The target is the anaerobic ribonucleoside-triphosphate reductase-activating protein from Clostridia, or possibly one domain of it.

Target sequence: MERNISYDNDDAVNVAGIVRESIVDGPGFRFVIFCQGCPHGCKACHNPDTHAFEENKLIGVDELFKSIMKPRLGKGVTFSGGEPFCQAVPFAKLGEKLKAAGIDILIFTGYEYEELIKMAKYNESIMRLIKTADYIVDGKYKEELRDLSLKFRGSSNQRIIDVKKTLEACQVVEAEF

The starting binder has 63 residues: MELTEEDKEILEVLKKHIRLKREGKPFGSIRQKIMTVEELKEIAIEVGKEYGISEEVVKKVIA

Predicted starting complex, target first:
């Protein structure tokens, strides 16, 4: 099988779905992009339709930005899906536009932050995307560690990472919500 | 206590989340499938409060 584990487009995200006003994907009402393609194979992943590395719907970064900027109840944006770090270039471009517009960004990832840092040594788009985020929720959902009393997480192994403080400290600093 | 038009829009979206959860229809993240209706209601109450809508009003609307 050829190694093409994500849809490779620098200016568009391969999107599985969008929710314009979610209350379960970060603070307040959030615009959520669910991307297509996930390498993690988590048993606990309840959105298996996002796992295949196949084209679903390509939406340009500029088109996504325009959609996000239309009137909404909340301002924040969440990158979720599948695995956003498998489409790091277009998400980083979108994230930079959103950051410049003063919009906060939360990223859900099945990677642990430490894994992302290792990946960033070999792929600069990983750090580029990390730097756009206000928060990263890292770690795979694990049914045996289920704890829904935790905000925005499903299991106790997952962390809400304050990205700015983490980069400044050069070690994980968890957010307080 | 008079609800603004924005308040009414917020309440309709909160109510929609509860309706979709009860119907087993998607409304957000994967995490949505593992939470109960009561857990979702608590989230809705917190969001309503964040946007200036009292817990009492939200509870009545999402009952």
């Amino acid at each position: 099988m050829e190694r093409n584990i994500s849809y490779d487009n620098d200016d568009a995200v391969n999107v599985a779905g969008i929710v314009r006003e979610s209350i379960v994907d970060g603070p307040g009402f959030r615009f959520v992009i669910f991307c297509q393609g996930c390498p993690h194979g988590c048993k606990a992943c309840h959105n298996p339709d996002t796992h295949a590395f196949e084209e679903n719907k390509l939406i340009g970064v500029d088109e996504l930005f325009k959609s996000i900027m239309k009137p909404r109840l909340g301002k924040g944006v969440t990158f979720s899906g599948g695995e956003p770090f498998c489409q790091a270039v277009p998400f980083a471009k979108l994230g930079e536009k959103l950051k410049a517009a003063g919009i906060d960004i939360l990223i859900f990832t099945g990677y642990e932050y430490e894994e992302l840092i290792k990946m960033a040594k070999y792929n600069e788009s990983i750090m580029r995307l990390i730097k756009t985020a206000d928060y990263i929720v890292d770690g795979k959902y694990k049914e045996e560690l289920r704890d829904l009393s935790l905000k925005f997480r499903g299991s106790s192994n997952q962390r809400i990472i304050d990205v700015k403080k983490t980069l400044e400290a050069c070690q994980v600093v968890e957010a307080e919500f | 206590m008079e609800l603004t038009e924005e308040d009414k829009e917020i309440l309709e979206v909160l109510k929609k989340h509860i309706r979709l959860k009860r119907e087993g229809k998607p409304f957000g993240s994967i995490r949505q499938k593992i939470m109960t209706v009561e857990e979702l209601k608590e989230i809705a109450i917190e969001v309503g409060k964040e946007y200036g809508i009292s817990e009492e009003v939200v509870k009545k609307v999402i009952a």

The site consists mostly of target loops, including the stretch from Glu21 to Phe29, His46 and Asn47, Leu73, and several residues from Tyr141 to Gly154. The binder meets it with three helices and their connecting loops. None of these binders has been made or tested; all structures and binding outcomes are predictions.

Problem: A mutant swaps glutamate 9 to isoleucine in helix 1 and glutamate 50 to tyrosine in helix 3. Where is it predicted to land relative to the starting design?

Solution: Below it. Ile9 keeps the contact with target Leu73, and Tyr50 packs against target Pro27 and Gly28, which the glutamate hardly reached. Binder His17 loses target Ser22, but the contacts offer no clear explanation.

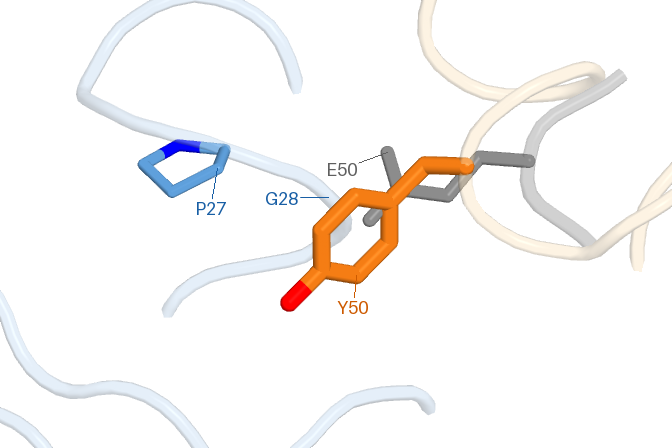
Glutamate 50 to tyrosine beside target Pro27 and Gly28, with the old side chain gray, the new one orange and target residues blue. In every panel, a dashed line is a polar contact in that particular model; the text follows the consensus of the predictions, so the two can differ.

Problem: Tag the prediction for serine 29 to histidine, in the loop before helix 2, with isoleucine 34 to phenylalanine, in that helix: better, worse or tie?

Solution: Tie. His29 retains the backbone hydrogen bond to target Asp25 but loses serine's other bond to it and the contact with target Phe34. The ring at binder position 34 keeps only target Tyr141, giving up His46, Arg146 and Leu148. These losses cost surprisingly little.

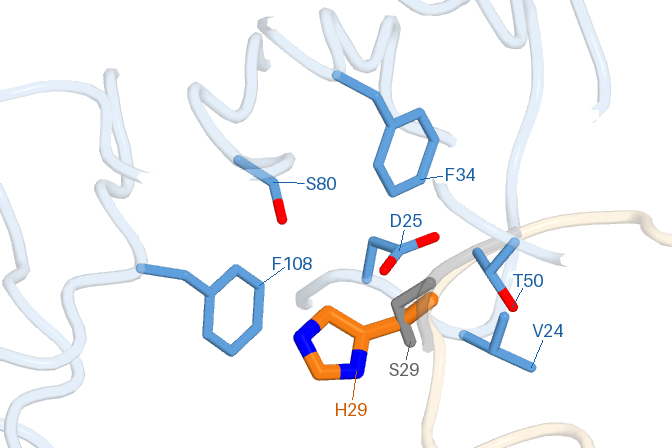
Serine 29 to histidine near target Asp25 and Phe34.

Problem: How do alanine 44 to methionine and glutamate 50 to aspartate, both in helix 3, look for predicted binding?

Solution: Poor; it deteriorates. Met44 packs on target Ile23, which alanine only grazed, while Asp50 makes no lasting contact. Binder Leu40 loses that same Ile23, and Leu14 and His17 each lose a contact, so the longer methionine may crowd its neighbours.

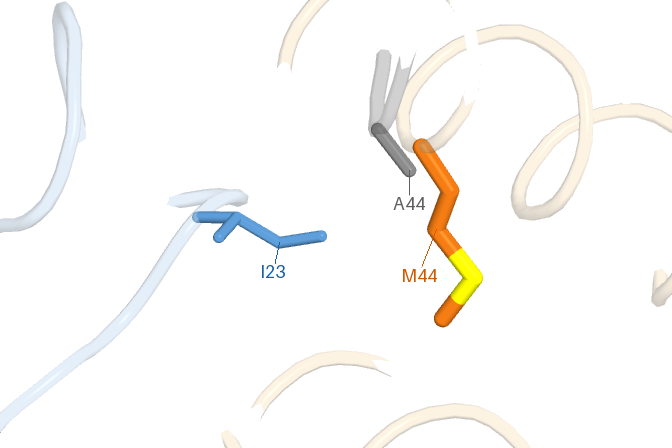
Alanine 44 to methionine beside target Ile23.

Problem: Does a mutant with leucine 14 to glycine, in helix 1, and glutamate 50 to aspartate lose predicted affinity?

Solution: Yes, affinity is lost. Leu14 covers target Ile23 and Phe29, whereas glycine touches neither and tends to loosen helices. That is a plausible cause, although Asp50, again out of contact, may contribute.

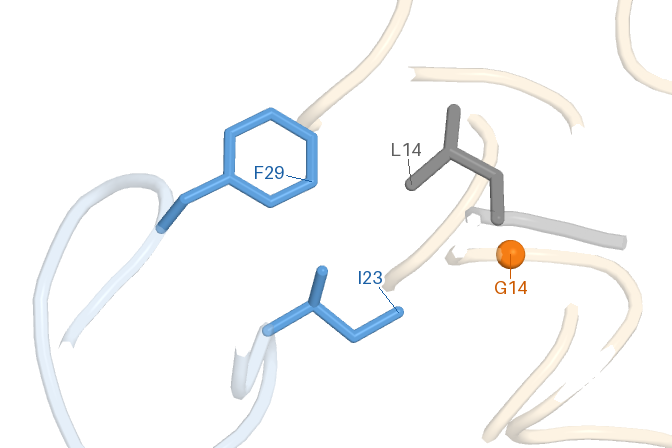
Leucine 14 to glycine beside target Ile23 and Phe29.

Problem: Judge isoleucine 30 to proline with arginine 31 to leucine, at the start of helix 2: does predicted binding drop?

Solution: No, it holds steady. Proline, often tolerated in a helix's first turn, keeps target His46 and Asn47. Leu31 packs on target Arg153 and Gly154, giving up Phe152 and arginine's hydrogen bond to the Arg153 backbone.

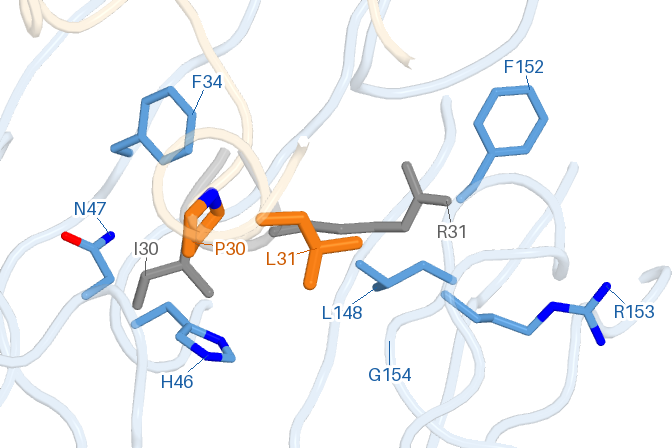
Arginine 31 to leucine and isoleucine 30 to proline near target His46, Asn47, Arg153 and Gly154.

Problem: Where do leucine 14 to glutamate and leucine 40 to phenylalanine, in helices 1 and 3, land in the predictions relative to the best design so far?

Solution: Far below it. Both leucines pack on target Ile23, and the mutant cannot be placed reliably on the target. Burying a charge against this greasy patch is probably costly, and the ring may add crowding.

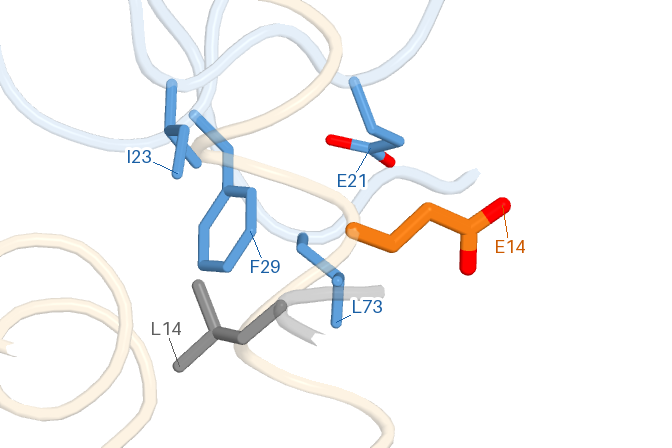
Leucine 14 to glutamate, laid onto the earlier design's pose, near target Ile23 and Phe29.

Problem: Tag the prediction for phenylalanine 27 to methionine, glycine 28 to proline, arginine 31 to leucine and methionine 35 to tyrosine, all in or around helix 2: better, worse or tie?

Solution: Tie. Met27 trades target Val24 for Val19, and Pro28 packs on target Val19 and Phe34, which glycine only brushed. Leu31 adds target Val24 and Phe108, and Tyr35 adds Leu148. Lost hydrogen bonds from binder positions 29 and 31 may offset the extra packing.

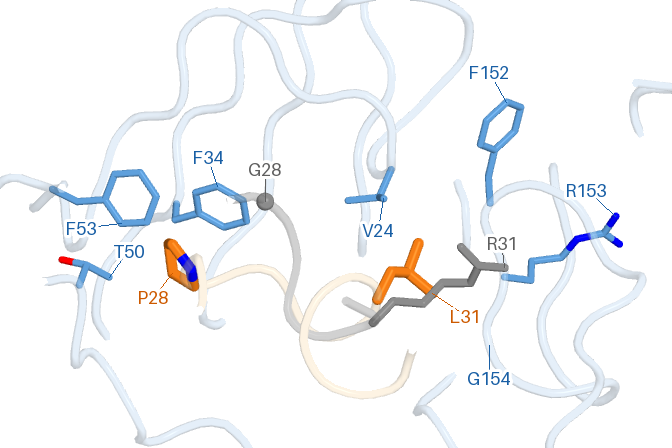
Arginine 31 to leucine and glycine 28 to proline near target Val24, Phe34, Phe152 and Arg153.

Problem: How do glutamine 32 to methionine and lysine 33 to arginine, in helix 2, look for predicted binding?

Solution: Promising: it improves. Met32 reaches target Val24, where glutamine had no lasting contact. Arg33 gives up lysine's packing and hydrogen bond with target His46 and only brushes Asn47. The new nonpolar contact may outweigh that loss. Both swaps are carried forward in the new best design so far.

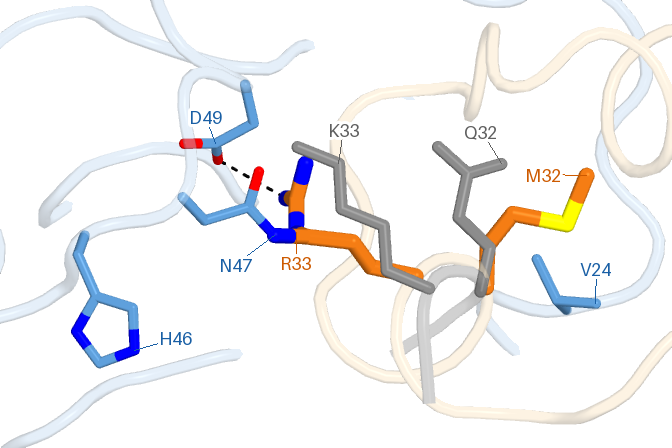
Lysine 33 to arginine and glutamine 32 to methionine near target Val24, His46 and Asn47.

Problem: Does a mutant with isoleucine 10 to arginine, phenylalanine 27 to tyrosine, glutamate 50 to proline and tyrosine 51 to phenylalanine lose predicted affinity?

Solution: No, affinity is preserved. In helix 1, Arg10 still packs on target Phe29 and Leu73, presumably through its long carbon stem. The rings at binder positions 27 and 51 keep target Val19 and Phe29 respectively, and Pro50 stays clear.

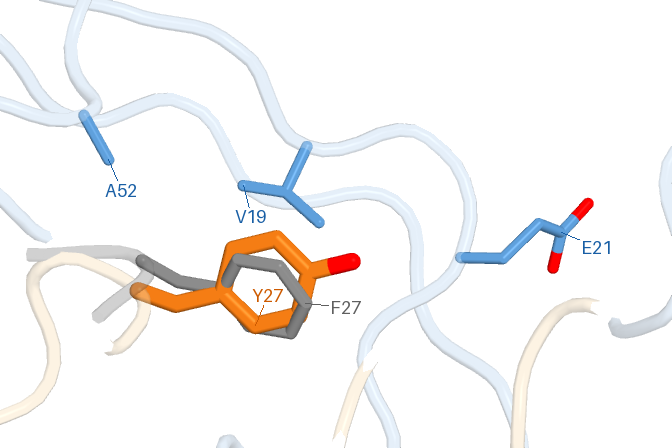
Phenylalanine 27 to tyrosine near target Val19 and Glu21.

Problem: Judge glutamate 39 to arginine with isoleucine 43 to methionine, in helix 3: does predicted binding drop?

Solution: No, it holds steady. Position 39 only skims target Leu148 with either charge. Met43 extends from target Ile23 to Val24 and Phe152, while binder Arg31 trades bonds to the target's Leu150 and Arg153 backbone for one to Val24 and a salt bridge with Asp25. The exchanges seem to balance.

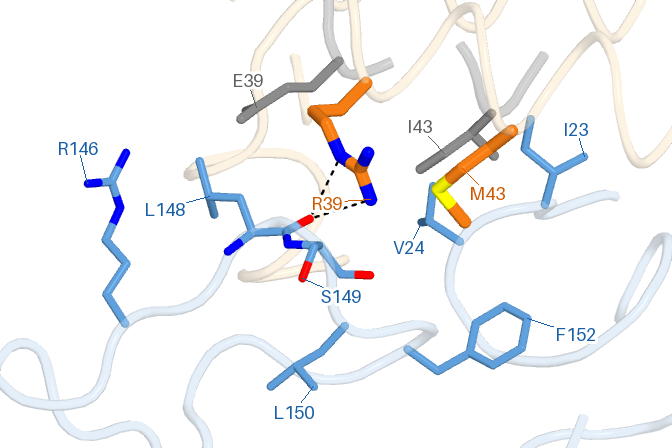
Isoleucine 43 to methionine and glutamate 39 to arginine near target Ile23, Val24, Leu148 and Phe152.

Problem: Where do valine 13 to threonine, histidine 17 to glutamine, serine 29 to alanine and isoleucine 43 to valine land in the predictions relative to the best design so far?

Solution: Far below it. In helix 1, Thr13 keeps its contacts but brings a hydroxyl near target Phe29 and Leu73, while Gln17 loses target Ser22 and the hydrogen bond to the Ile23 backbone. Ala29 cannot bond to target Asp25 as serine does, and Val43 offers target Ile23 less surface. These losses probably add up.

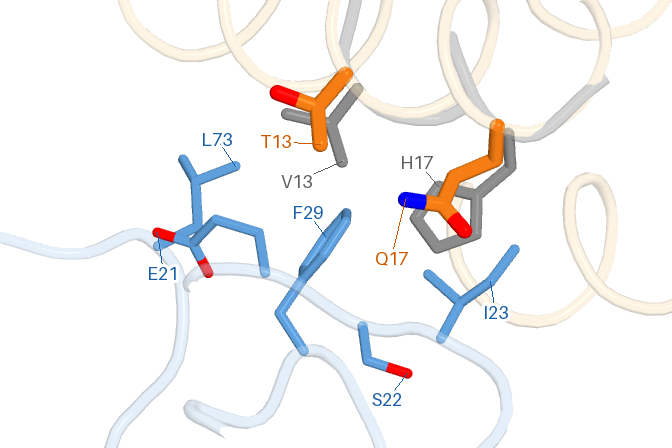
Valine 13 to threonine and histidine 17 to glutamine near target Ser22, Ile23, Phe29 and Leu73.

Problem: Tag the prediction for glutamate 9 to glutamine with glutamate 39 to arginine: better, worse or tie?

Solution: Tie. Gln9 loosens the contact with target Leu73, and Arg39 again only skims the loop around target Leu148. Both positions seem too peripheral for their charge to matter much.

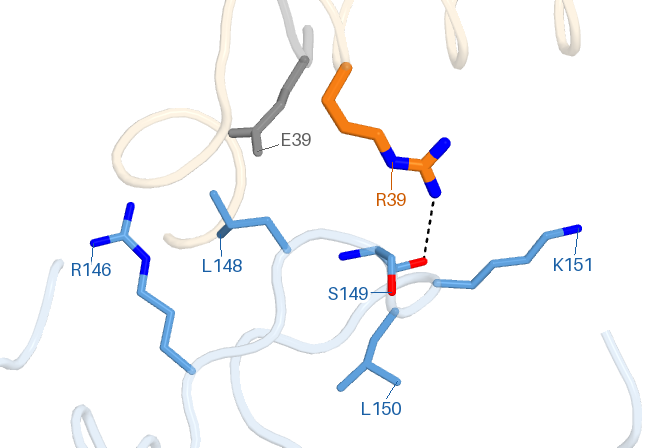
Glutamate 39 to arginine near target Arg146 and Leu148.

Problem: How do leucine 14 to phenylalanine and glycine 28 to asparagine look for predicted binding?

Solution: Promising: it improves. Phe14 covers target Ile23 and Phe29 with a broader nonpolar face than leucine. In the loop, Asn28 packs on target Phe34, which glycine hardly touched, and its backbone hydrogen-bonds to target Asn47. Either could explain the gain, and both are carried forward.

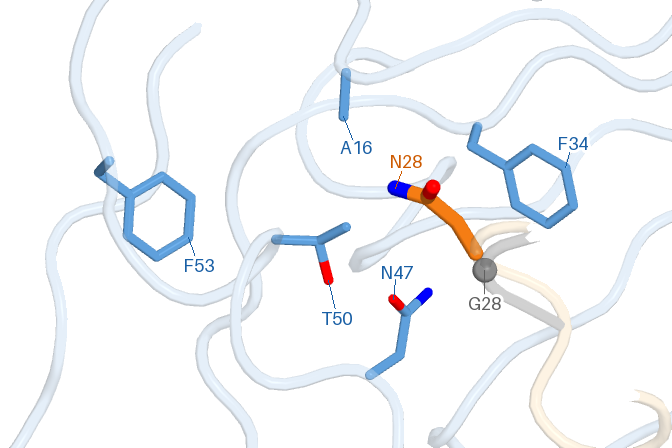
Glycine 28 to asparagine near target Phe34 and Asn47.

Problem: Does a mutant with isoleucine 18 to valine, arginine 31 to leucine, valine 47 to leucine and tyrosine 51 to asparagine lose predicted affinity?

Solution: No, it gains affinity. Leu31 loses arginine's hydrogen bond but adds target Phe108 to Phe152 and Arg153. In helix 3, Leu47 adds target Gly28 to Ile23 and Phe29, while Asn51 largely releases Phe29. Position 18 stays out of contact. Fuller nonpolar packing may be responsible, though Leu31 appears in two earlier ties and cannot be credited alone. All four swaps are carried forward.

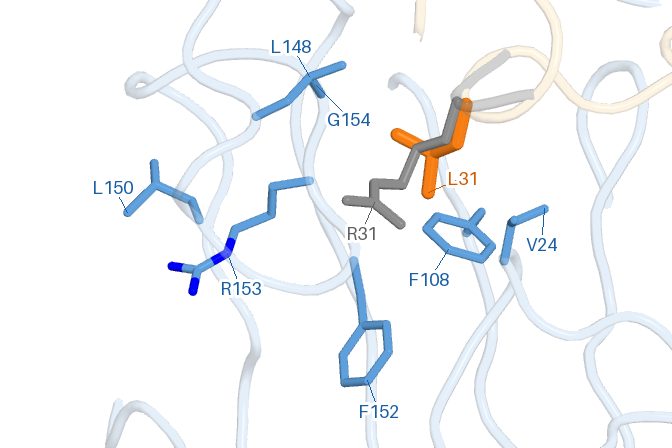
Arginine 31 to leucine near target Phe108, Phe152 and Arg153.

Problem: Judge phenylalanine 14 to lysine, methionine 32 to phenylalanine, leucine 40 to isoleucine and leucine 47 to phenylalanine: does predicted binding drop?

Solution: Yes, it drops steeply. No reliable bound arrangement emerges. Positions 14, 40 and 47 all cover target Ile23 in the best design so far, while Met32 now only grazes target Val24. A charge at 14 is again suspect, but the other swaps could also disturb the fit.

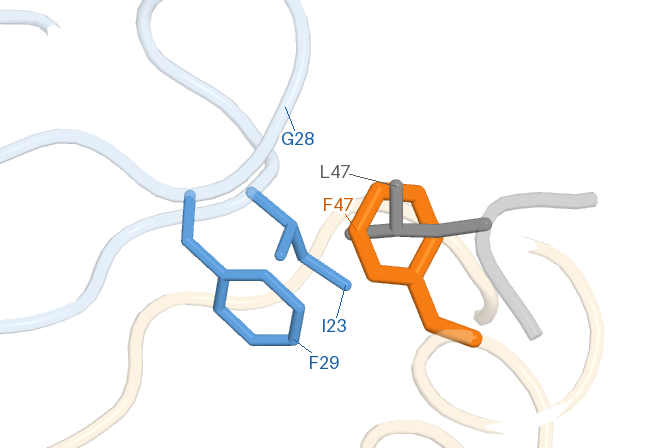
Leucine 47 to phenylalanine near target Ile23, Gly28 and Phe29.

Problem: Where do isoleucine 10 to tryptophan and leucine 31 to isoleucine land in the predictions relative to the best design so far?

Solution: Below it. Trp10 keeps target Phe29 and Leu73, while Ile31 keeps target Phe108 and Phe152 but loses Arg153. Isoleucine's earlier branching may shorten its reach, or tryptophan may be too bulky.

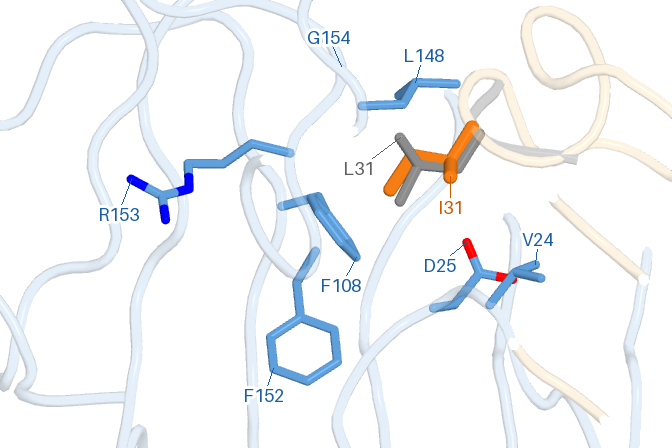
Leucine 31 to isoleucine near target Phe108, Phe152 and Arg153.

Problem: Tag the prediction for histidine 17 to methionine with leucine 31 to lysine: better, worse or tie?

Solution: Worse, by a wide margin. Met17 packs on target Ile23 and Val24 but loses Ser22 and the hydrogen bond to the Ile23 backbone. Lys31 abandons leucine's packing and bonds to the backbone of target Leu148 and Leu150. Since arginine is tolerated at 31, lost packing and the missing histidine bond are likelier causes than charge alone.

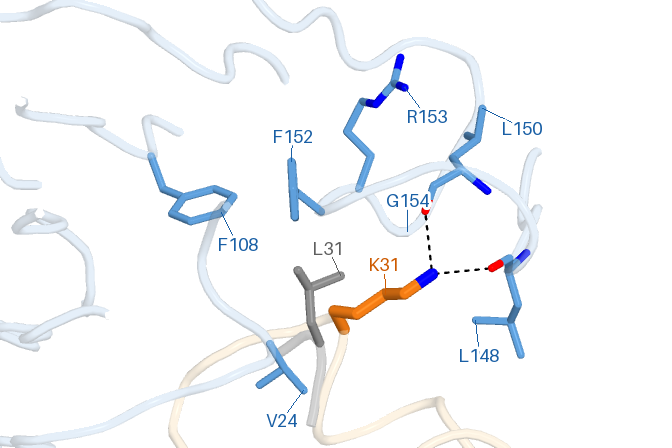
Leucine 31 to lysine near target Phe108, Leu148, Leu150 and Phe152.

The best design overall carries Phe14, Val18, Asn28, Leu31, Met32, Arg33, Leu47 and Asn51. It is predicted to bind far better than the starting design, with a confidently modelled interface.

Final sequence: MELTEEDKEILEVFKKHVRLKREGKPFNSILMRIMTVEELKEIAIELGKENGISEEVVKKVIA

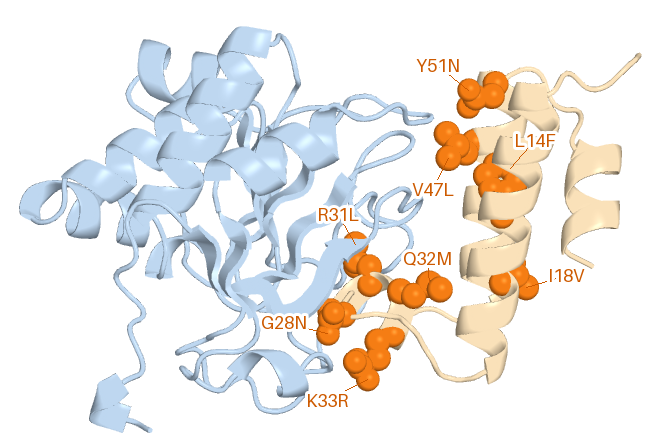
The whole final complex, with the target pale blue, the binder pale orange and side chains that differ from the start as orange spheres.

The predictions favor nonpolar cover for target Ile23 and Phe29, supplied by binder Val13, Phe14, Leu40, Ile43 and Leu47. They also favor a side chain at binder position 31 that packs on target Phe152 and Arg153, with leucine reaching Phe108 too. Three polar contacts accompany this packing: binder His17 to the target's Ile23 backbone, the binder's Asn28 backbone to target Asn47, and binder Ser29 to target Asp25, though the last can be given up. Binder positions 9, 27 and 39 accept some variation.

The predictions argue against glycine or a charge at binder position 14, replacing His17, and isoleucine or lysine at 31. Because every mutant combines swaps, these preferences are inferences, and extra contacts alone do not ensure better predicted binding.